Paired mutations in a nanobody designed against a DUF1844 domain-containing protein

Target sequence: MTDEGKSGCGCGGARGDATPQMPQVTFSTFILSLASSALVQLGEVPDPDTGRISENLLMGKHTIDVLTMLQDKTRACIDDDERRLLDGILYELRMKYVVKAK

Starting nanobody (VHH) sequence: EVQLVESGGGLVQPGGSLRLSCAASGFTVSTYEMGWFRQAPGQEREFVALIISVLSVIDYSDSAKGRFTISRDNAKNTVYLQMNSLKPEDTGVYFCAASWYLDLNRAPSIYQYWGQGTQVTVSS

A model of the two together, with the target as the first chain:
């Protein structure tokens, strides 16, 4: 039995399979990977490669701007679950950025 | 160092409820992707629910949606799974797991840390 969303838009969706060592590529996993990068850059979570917490607020802001651009470009074709995820991610990241930028 | 300790399992009749707890030490649950998985004898571990607290993200398997609720108490560094309307098919060992990667991944292979599990048995 397959679950698939989409059609009529160039945004596309990836078909899932049993998850191996590499994550499946979907819109949701992509925006979460960007959100994770932003969290590292904002010093909210440790860098998974080094285990260290550090801040690069310029890069954090930049990554939030990338997510904002994606929100705008994909508005017409993402499903309700994807939109809720992206909206929530941006809300959380922007709040964290404001706290850090003080 | 890193430990996950599940509790709250037990024997319950169909239609009953249980609340599982996963107490974490050695890391902060709010900065990790935390998941619940279950395994029936002879089966592979299957995804039940996950929470990414730092992003306020929650996801459920189709079988859990509407019946189970994942939550957390950051002050206690603990994640919960409230299981309602339990069915015999829910029988298995329930594991808490943690991943550094906040990727909304449902596969057990993505999670680095695992508890020892707590048995849930639903029988009439």
């Amino acid at each position: 039995m397959t679950d698939e969303g989409k059609s009529g838009c160039g945004c596309g969706g990836a078909r899932g399979d049993a998850t191996p060592q590499m994550p499946q590529v979907t819109f949701s996993t992509f925006i979460l990977s960007l959100a994770s990068s932003a969290l590292v850059q904002l010093g909210e979570v440790p860098d998974p490669d080094t285990g260290r917490i550090s801040e690069n607020l310029l890069m954090g802001k930049h990554t939030i701007d990338v997510l904002t651009m994606l929100q705008d470009k994909t508005r017409a074709c993402i499903d309700d679950d994807e939109r809720r995820l992206l909206d929530g991610i941006l809300y959380e990241l922007r709040m964290k950025y404001v706290v850090k930028a003080k | 160092e890193v430990q996950l300790v599940e509790s709250g399992g037990g024997l319950v009749q169909p239609g009953g409820s249980l609340r599982l707890s996963c107490a974490a030490s050695g890391f902060t649950v709010s900065t990790y992707e935390m998941g619940w998985f279950r395994q029936a004898p002879g089966q592979e571990r299957e995804f039940v629910a996950l929470i990414i607290s730092v992003l306020s993200v929650i996801d459920y398997s189709d079988s859990a949606k509407g019946r189970f609720t994942i939550s957390r108490d950051n002050a206690k560094n603990t994640v919960y799974l409230q299981m309602n309307s339990l069915k015999p098919e829910d029988t298995g060992v329930y594991f808490c797991a943690a991943s550094w990667y906040l990727d909304l991944n449902r596969a057990p292979s993505i999670y680095q840390y695992w508890g020892q599990g707590t048995q849930v048995t639903v029988s009439s």

The site on the DUF1844 protein combined helical residues, notably Leu32, Ser36, Leu39, Leu85, Glu92 and Lys96, with loops around Pro23 and Val45. Initially, the binder's CDR2 loop lay against the helices, CDR1 met target Val45, and CDR3 reached target Leu32 and Pro48.

Nothing was measured in the laboratory: all structures and outcomes were computed. Numbering is sequential along each chain and follows no antibody scheme. Every mutated residue belonged to the binder, and each candidate was built on and compared with the best design so far, called the working design.

Candidate 1. Val57Lys replaced a CDR2 residue resting on target Leu85, and Leu102Glu a CDR3 residue grazing target Leu32, Ser36, Leu39 and Val45. The pair seemed to hurt predicted binding and was dropped. No reliable binding pose emerged, possibly because both charges faced largely nonpolar surface.

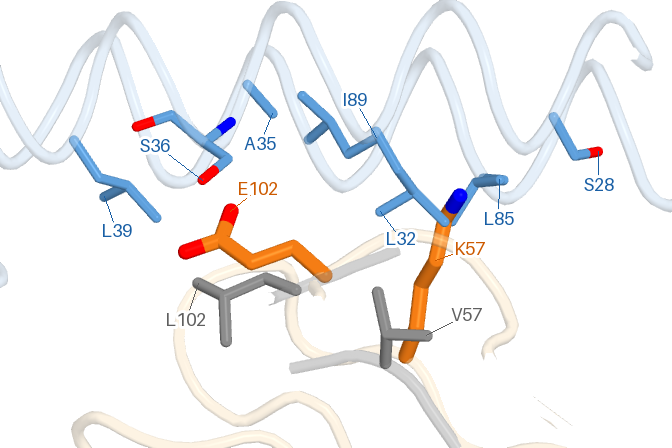
Leu102Glu and Val57Lys are overlaid on the earlier pose near target Leu32, Leu39 and Leu85, with old side chains gray, new ones orange and target residues blue. Dashes in these pictures mark polar contacts in a single prediction; some don't hold up in repeat predictions, and the text doesn't count them.

Candidate 2. Val57Ile enlarged the side chain on target Leu85, while Tyr101Pro removed a CDR3 ring from target Pro48. Adding them was expected to tighten binding, and this became the working design. The pose shifted, leaving Ile57 just touching target Leu85 and Pro101 brushing target Ser36. Binder Trp100 gained packing against target Ser36 and Val45, binder Leu102 formed a backbone hydrogen bond to that serine, and binder Leu55 left target Ala35. The benefit may have come from this resettling.

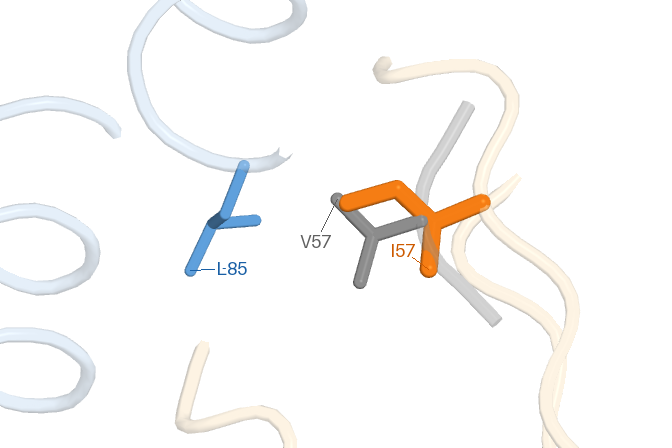
Val57Ile is shown beside target Leu85.

Candidate 3. Ile57Val shortened the residue grazing target Leu85, and Asn105Arg replaced a CDR3 residue just reaching target Pro23. Computationally, this binder compared very unfavorably with the working design. It could not be placed with confidence. Since valine had supported a pose in the starting design, the bulky, charged arginine was the likelier cause.

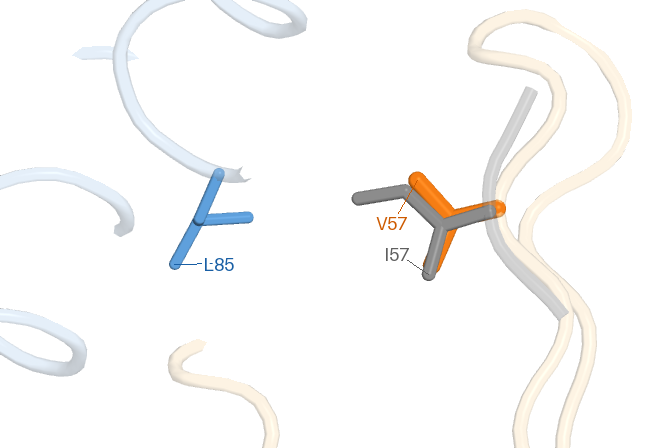
Ile57Val is overlaid on the earlier pose beside target Leu85.

Candidate 4. Leu55Ile altered a CDR2 contact with target Leu39, and Leu102Phe changed the residue whose backbone bonded to target Ser36. Against the working design, the variant was predicted to bind more weakly. Both new side chains lay against target Leu39, but the hydrogen bond was gone, suggesting that the ring had displaced the backbone.

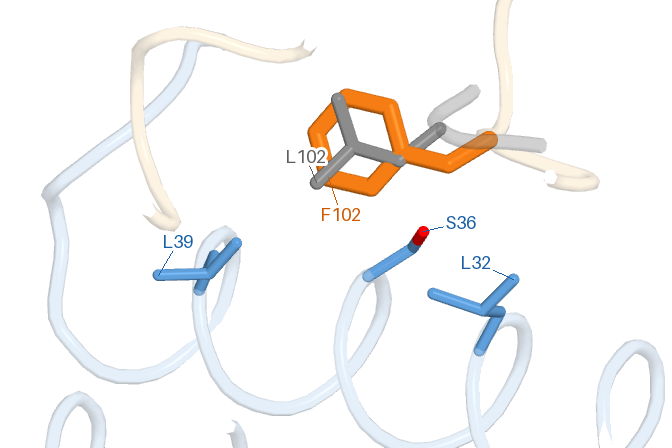
Leu102Phe is shown with target Leu32, Ser36 and Leu39.

Candidate 5. Leu55Val trimmed the side chain on target Leu39, and Leu102Pro replaced the hydrogen-bonding partner of target Ser36. The verdict was greatly reduced predicted binding. No dependable pose was found. Proline restricts the backbone and lacks an amide hydrogen, while valine has less reach than leucine, so either could have contributed.

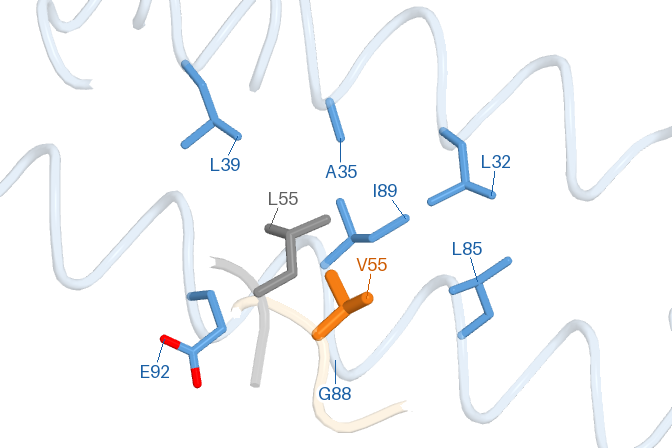
Leu55Val is shown among target Leu32, Ala35, Leu39 and Glu92.

Candidate 6. Ile57Met changed a light contact with target Leu85, and Leu104Phe a CDR3 residue seated on target Leu32 and Leu85. The pair seemed neutral for modelled binding and was not kept. Met57 settled onto target Leu85, whereas Phe104 only skimmed target Leu32, so a gain and a loss may have cancelled.

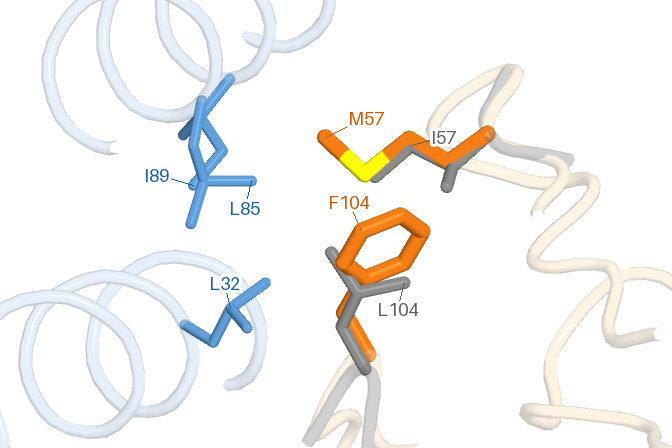
Leu104Phe and Ile57Met are shown near target Leu32, Leu85 and Ile89, with the old binder overlaid on the new pose.

Candidate 7. Leu102Asp replaced the residue bonded to target Ser36, and Asn105Val the one brushing target Pro23. Adding them was expected to weaken binding greatly. The resulting pose was uncertain. As with glutamate earlier, stripping water from an acidic group beside the target's leucines was probably costly, although Val105 may have shared responsibility.

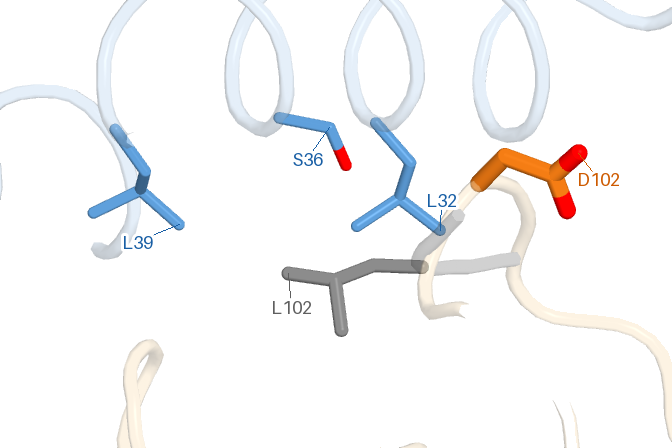
Leu102Asp is shown with target Leu32, Ser36 and Leu39.

Candidate 8. Ser56Phe removed a CDR2 hydroxyl hydrogen-bonded to target Glu92, and Pro101Thr replaced a marginal contact with target Ser36. Computationally, this binder fared far worse than the working design. It had no trustworthy pose. Phenylalanine could not have reproduced serine's bond and may have crowded the glutamate, while losing proline may have loosened CDR3.

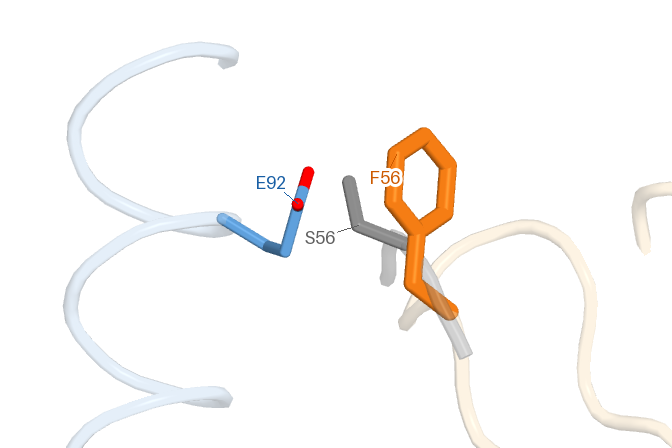
Ser56Phe is shown beside target Glu92.

Candidate 9. Val54Ile enlarged a CDR2 residue that lay on target Leu39 and bonded through its backbone to target Lys96; Leu102Trp enlarged the partner of target Ser36. Relative to the working design, predicted binding was weaker. The variant could not be docked reliably, perhaps because both mutations added bulk around target Leu39.

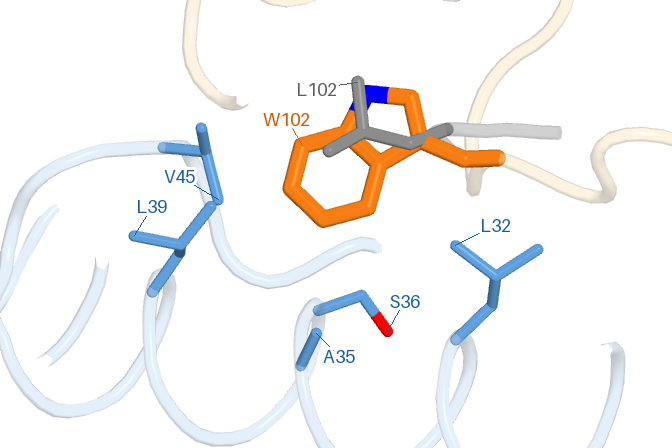
Leu102Trp is shown among target Leu32, Ser36, Leu39 and Val45.

Candidate 10. In CDR3, Trp100Arg replaced a ring lying against target Ser36, Leu39, Val45 and Pro48, and Ile110Phe a side chain resting on target Pro23. The verdict was improved predicted binding, and both were carried forward. Arg100 only grazed target Pro46, and Phe110 lightly met target Gln21 and Pro23. These sparser contacts did not explain the gain.

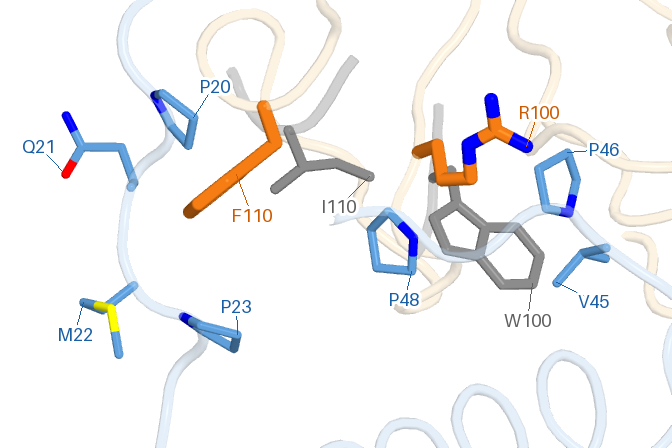
Trp100Arg and Ile110Phe are shown with target Gln21, Pro23, Val45, Pro46 and Pro48.

Candidate 11. Phe110Leu removed the ring near target Gln21 and Pro23, and Gln112Glu put a charge on a CDR3 residue just reaching target Asp17. The pair seemed to hurt predicted binding. In a shifted pose, Leu110 skimmed target Gln21 through Pro23, and Glu112 held no lasting contact. Repulsion between the new glutamate and the target aspartate was one possible cause.

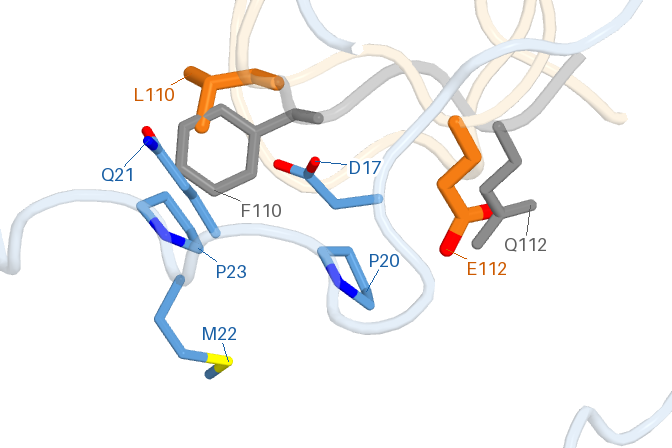
Phe110Leu and Gln112Glu are shown with target Asp17 and Pro20 through Pro23.

Candidate 12. Thr31His changed the CDR1 residue on target Val45, and Pro101Tyr restored tyrosine where proline no longer held a stable contact. Adding them was expected to tighten binding, and both entered the working design. His31 covered target Val45 and Pro46, while Tyr101 lay on target Pro48 and hydrogen-bonded to target Asp49. Aromatic rings often stack well on proline, which may have helped. Tyrosine's earlier removal had also accompanied a gain, however, so its value may have depended on its neighbors.

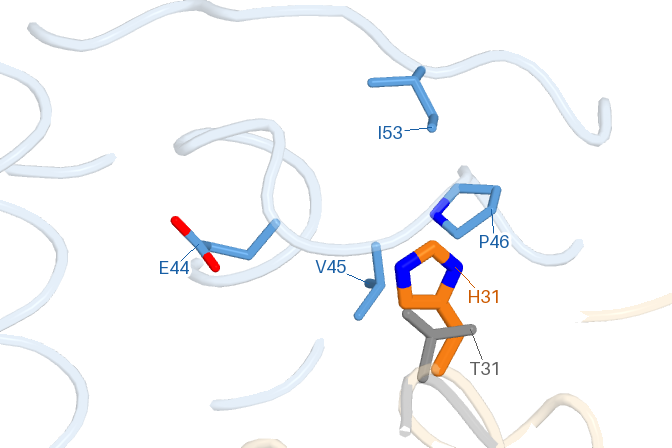
Thr31His is shown with target Glu44, Val45, Pro46 and Ile53.

Candidate 13. Asn105Val changed a residue now without a consistent target partner, and Phe110Ile removed a ring that had settled along target Gln21, Met22 and Pro23. Computationally, this binder compared unfavorably with the working design. Val105 also found no partner, and Ile110 only brushed target Pro23. Either reduced packing or an effect of valine on loop shape could have been responsible.

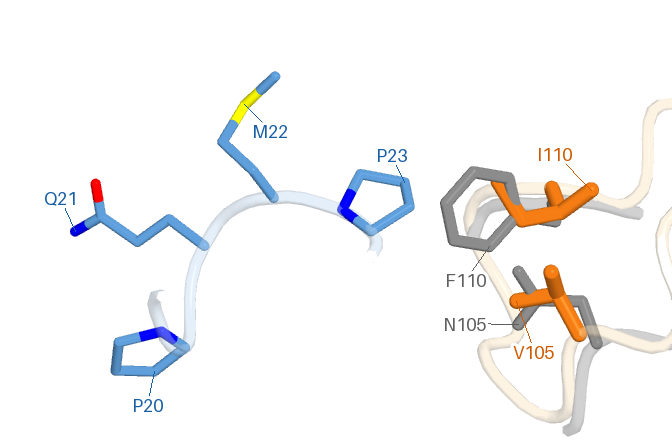
Phe110Ile and Asn105Val are shown with target Pro20 through Pro23.

Candidate 14. In CDR3, Asp103Ile replaced a residue lightly touching target Thr29 and Leu32, and Ser109Asp one grazing target Gln21. Against the working design, the variant was predicted to bind more weakly. Ile103 made only glancing contact with target Pro23, Thr29 and Leu32, and Asp109 had no stable partner. These small changes left the cause unclear.

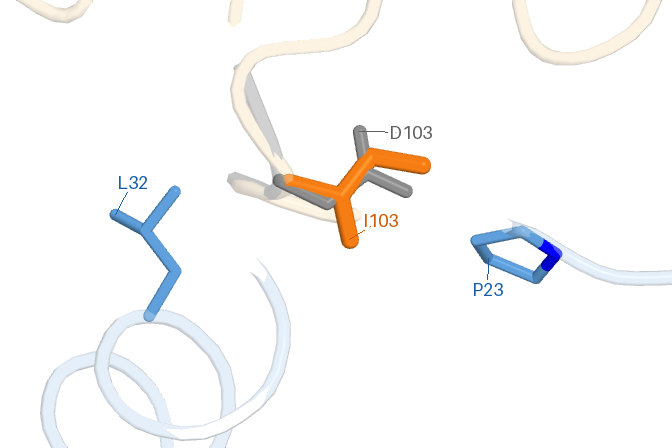
Asp103Ile is shown with target Pro23 and Leu32.

Candidate 15. Arg100Tyr replaced a residue now skimming target Pro48, and Phe110Gly removed the side chain along target Gln21 through Pro23. The verdict was essentially unchanged predicted binding, and the working design stood. Tyr100 grazed target Gln21, and Gly110 made no persistent contact. Binder Ile57 lost its packing against target Leu85, and binder Tyr101 its hold on target Pro48 and Asp49. Why these losses were tolerated was unexplained.

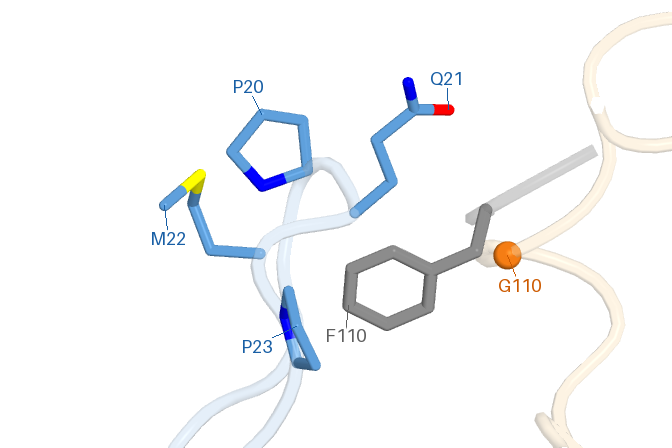
Phe110Gly is shown with target Pro20 through Pro23.

Candidate 16. Leu102Thr replaced a residue now lightly touching target Leu32, Ser36 and Leu39, and Phe110Tyr added a hydroxyl to the ring on target Gln21 through Pro23. The pair seemed to hurt predicted binding severely. Thr102 hydrogen-bonded to target Ser36, but Tyr110 disengaged and binder Leu104 lost its packing against target Leu85. The new bond apparently could not compensate for a poorer nonpolar fit.

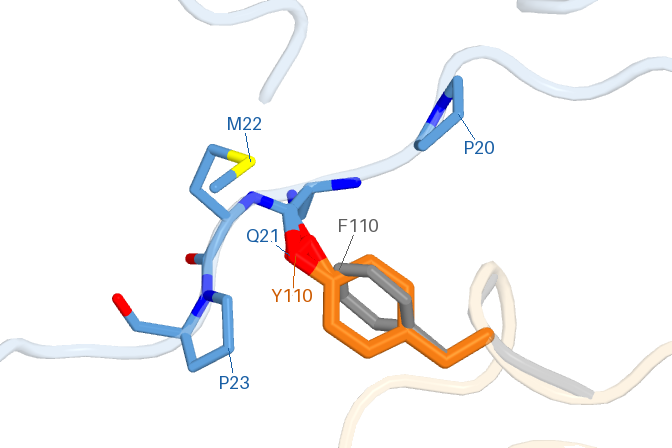
Phe110Tyr is shown near target Pro20 through Pro23, with the old binder overlaid on the new pose.

The best design overall was candidate 12: EVQLVESGGGLVQPGGSLRLSCAASGFTVSHYEMGWFRQAPGQEREFVALIISVLSIIDYSDSAKGRFTISRDNAKNTVYLQMNSLKPEDTGVYFCAASRYLDLNRAPSFYQYWGQGTQVTVSS

It differed from the start by Thr31His, Val57Ile, Trp100Arg and Ile110Phe. Its predicted binding was far better than that of the starting design, and its interface was modelled with moderate confidence.

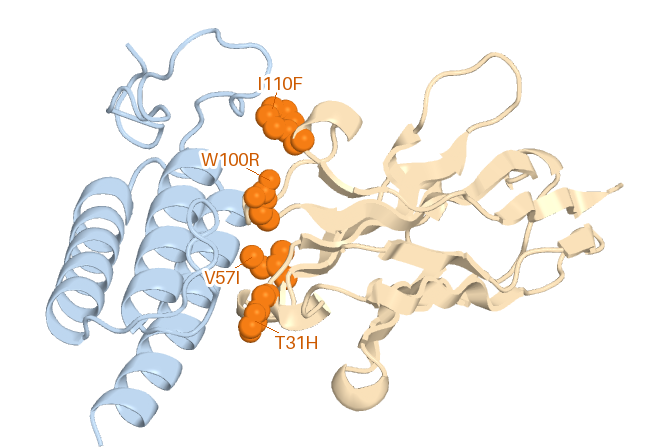
The final complex is shown with the target pale blue, the binder pale orange and side chains differing from the start as orange spheres.

On the target's helices, the predictions favored medium-sized aliphatic side chains: binder Val54 and Leu55 on target Leu39, binder Ile57 on target Leu85, and binder Leu104 across target Leu32 and Leu85. Hydrogen bonds from binder Ser56 to target Glu92 and from the binder Val54 backbone to target Lys96 accompanied this packing. On the target's proline-containing loops, they favored rings: binder His31 at target Val45 and Pro46, binder Tyr101 at target Pro48 and Asp49, and binder Phe110 along target Gln21 through Pro23, although the last was dispensable alongside Arg100Tyr.

Because mutations came in pairs, no single effect was isolated. Still, the predictions consistently favored keeping binder Leu102 despite its light contacts, since every candidate with an acidic, polar, aromatic or proline replacement lost ground. More tentatively, they favored retaining binder Asn105 and avoiding bulk at binder position 56, charge at 57 and an acidic side chain at 112.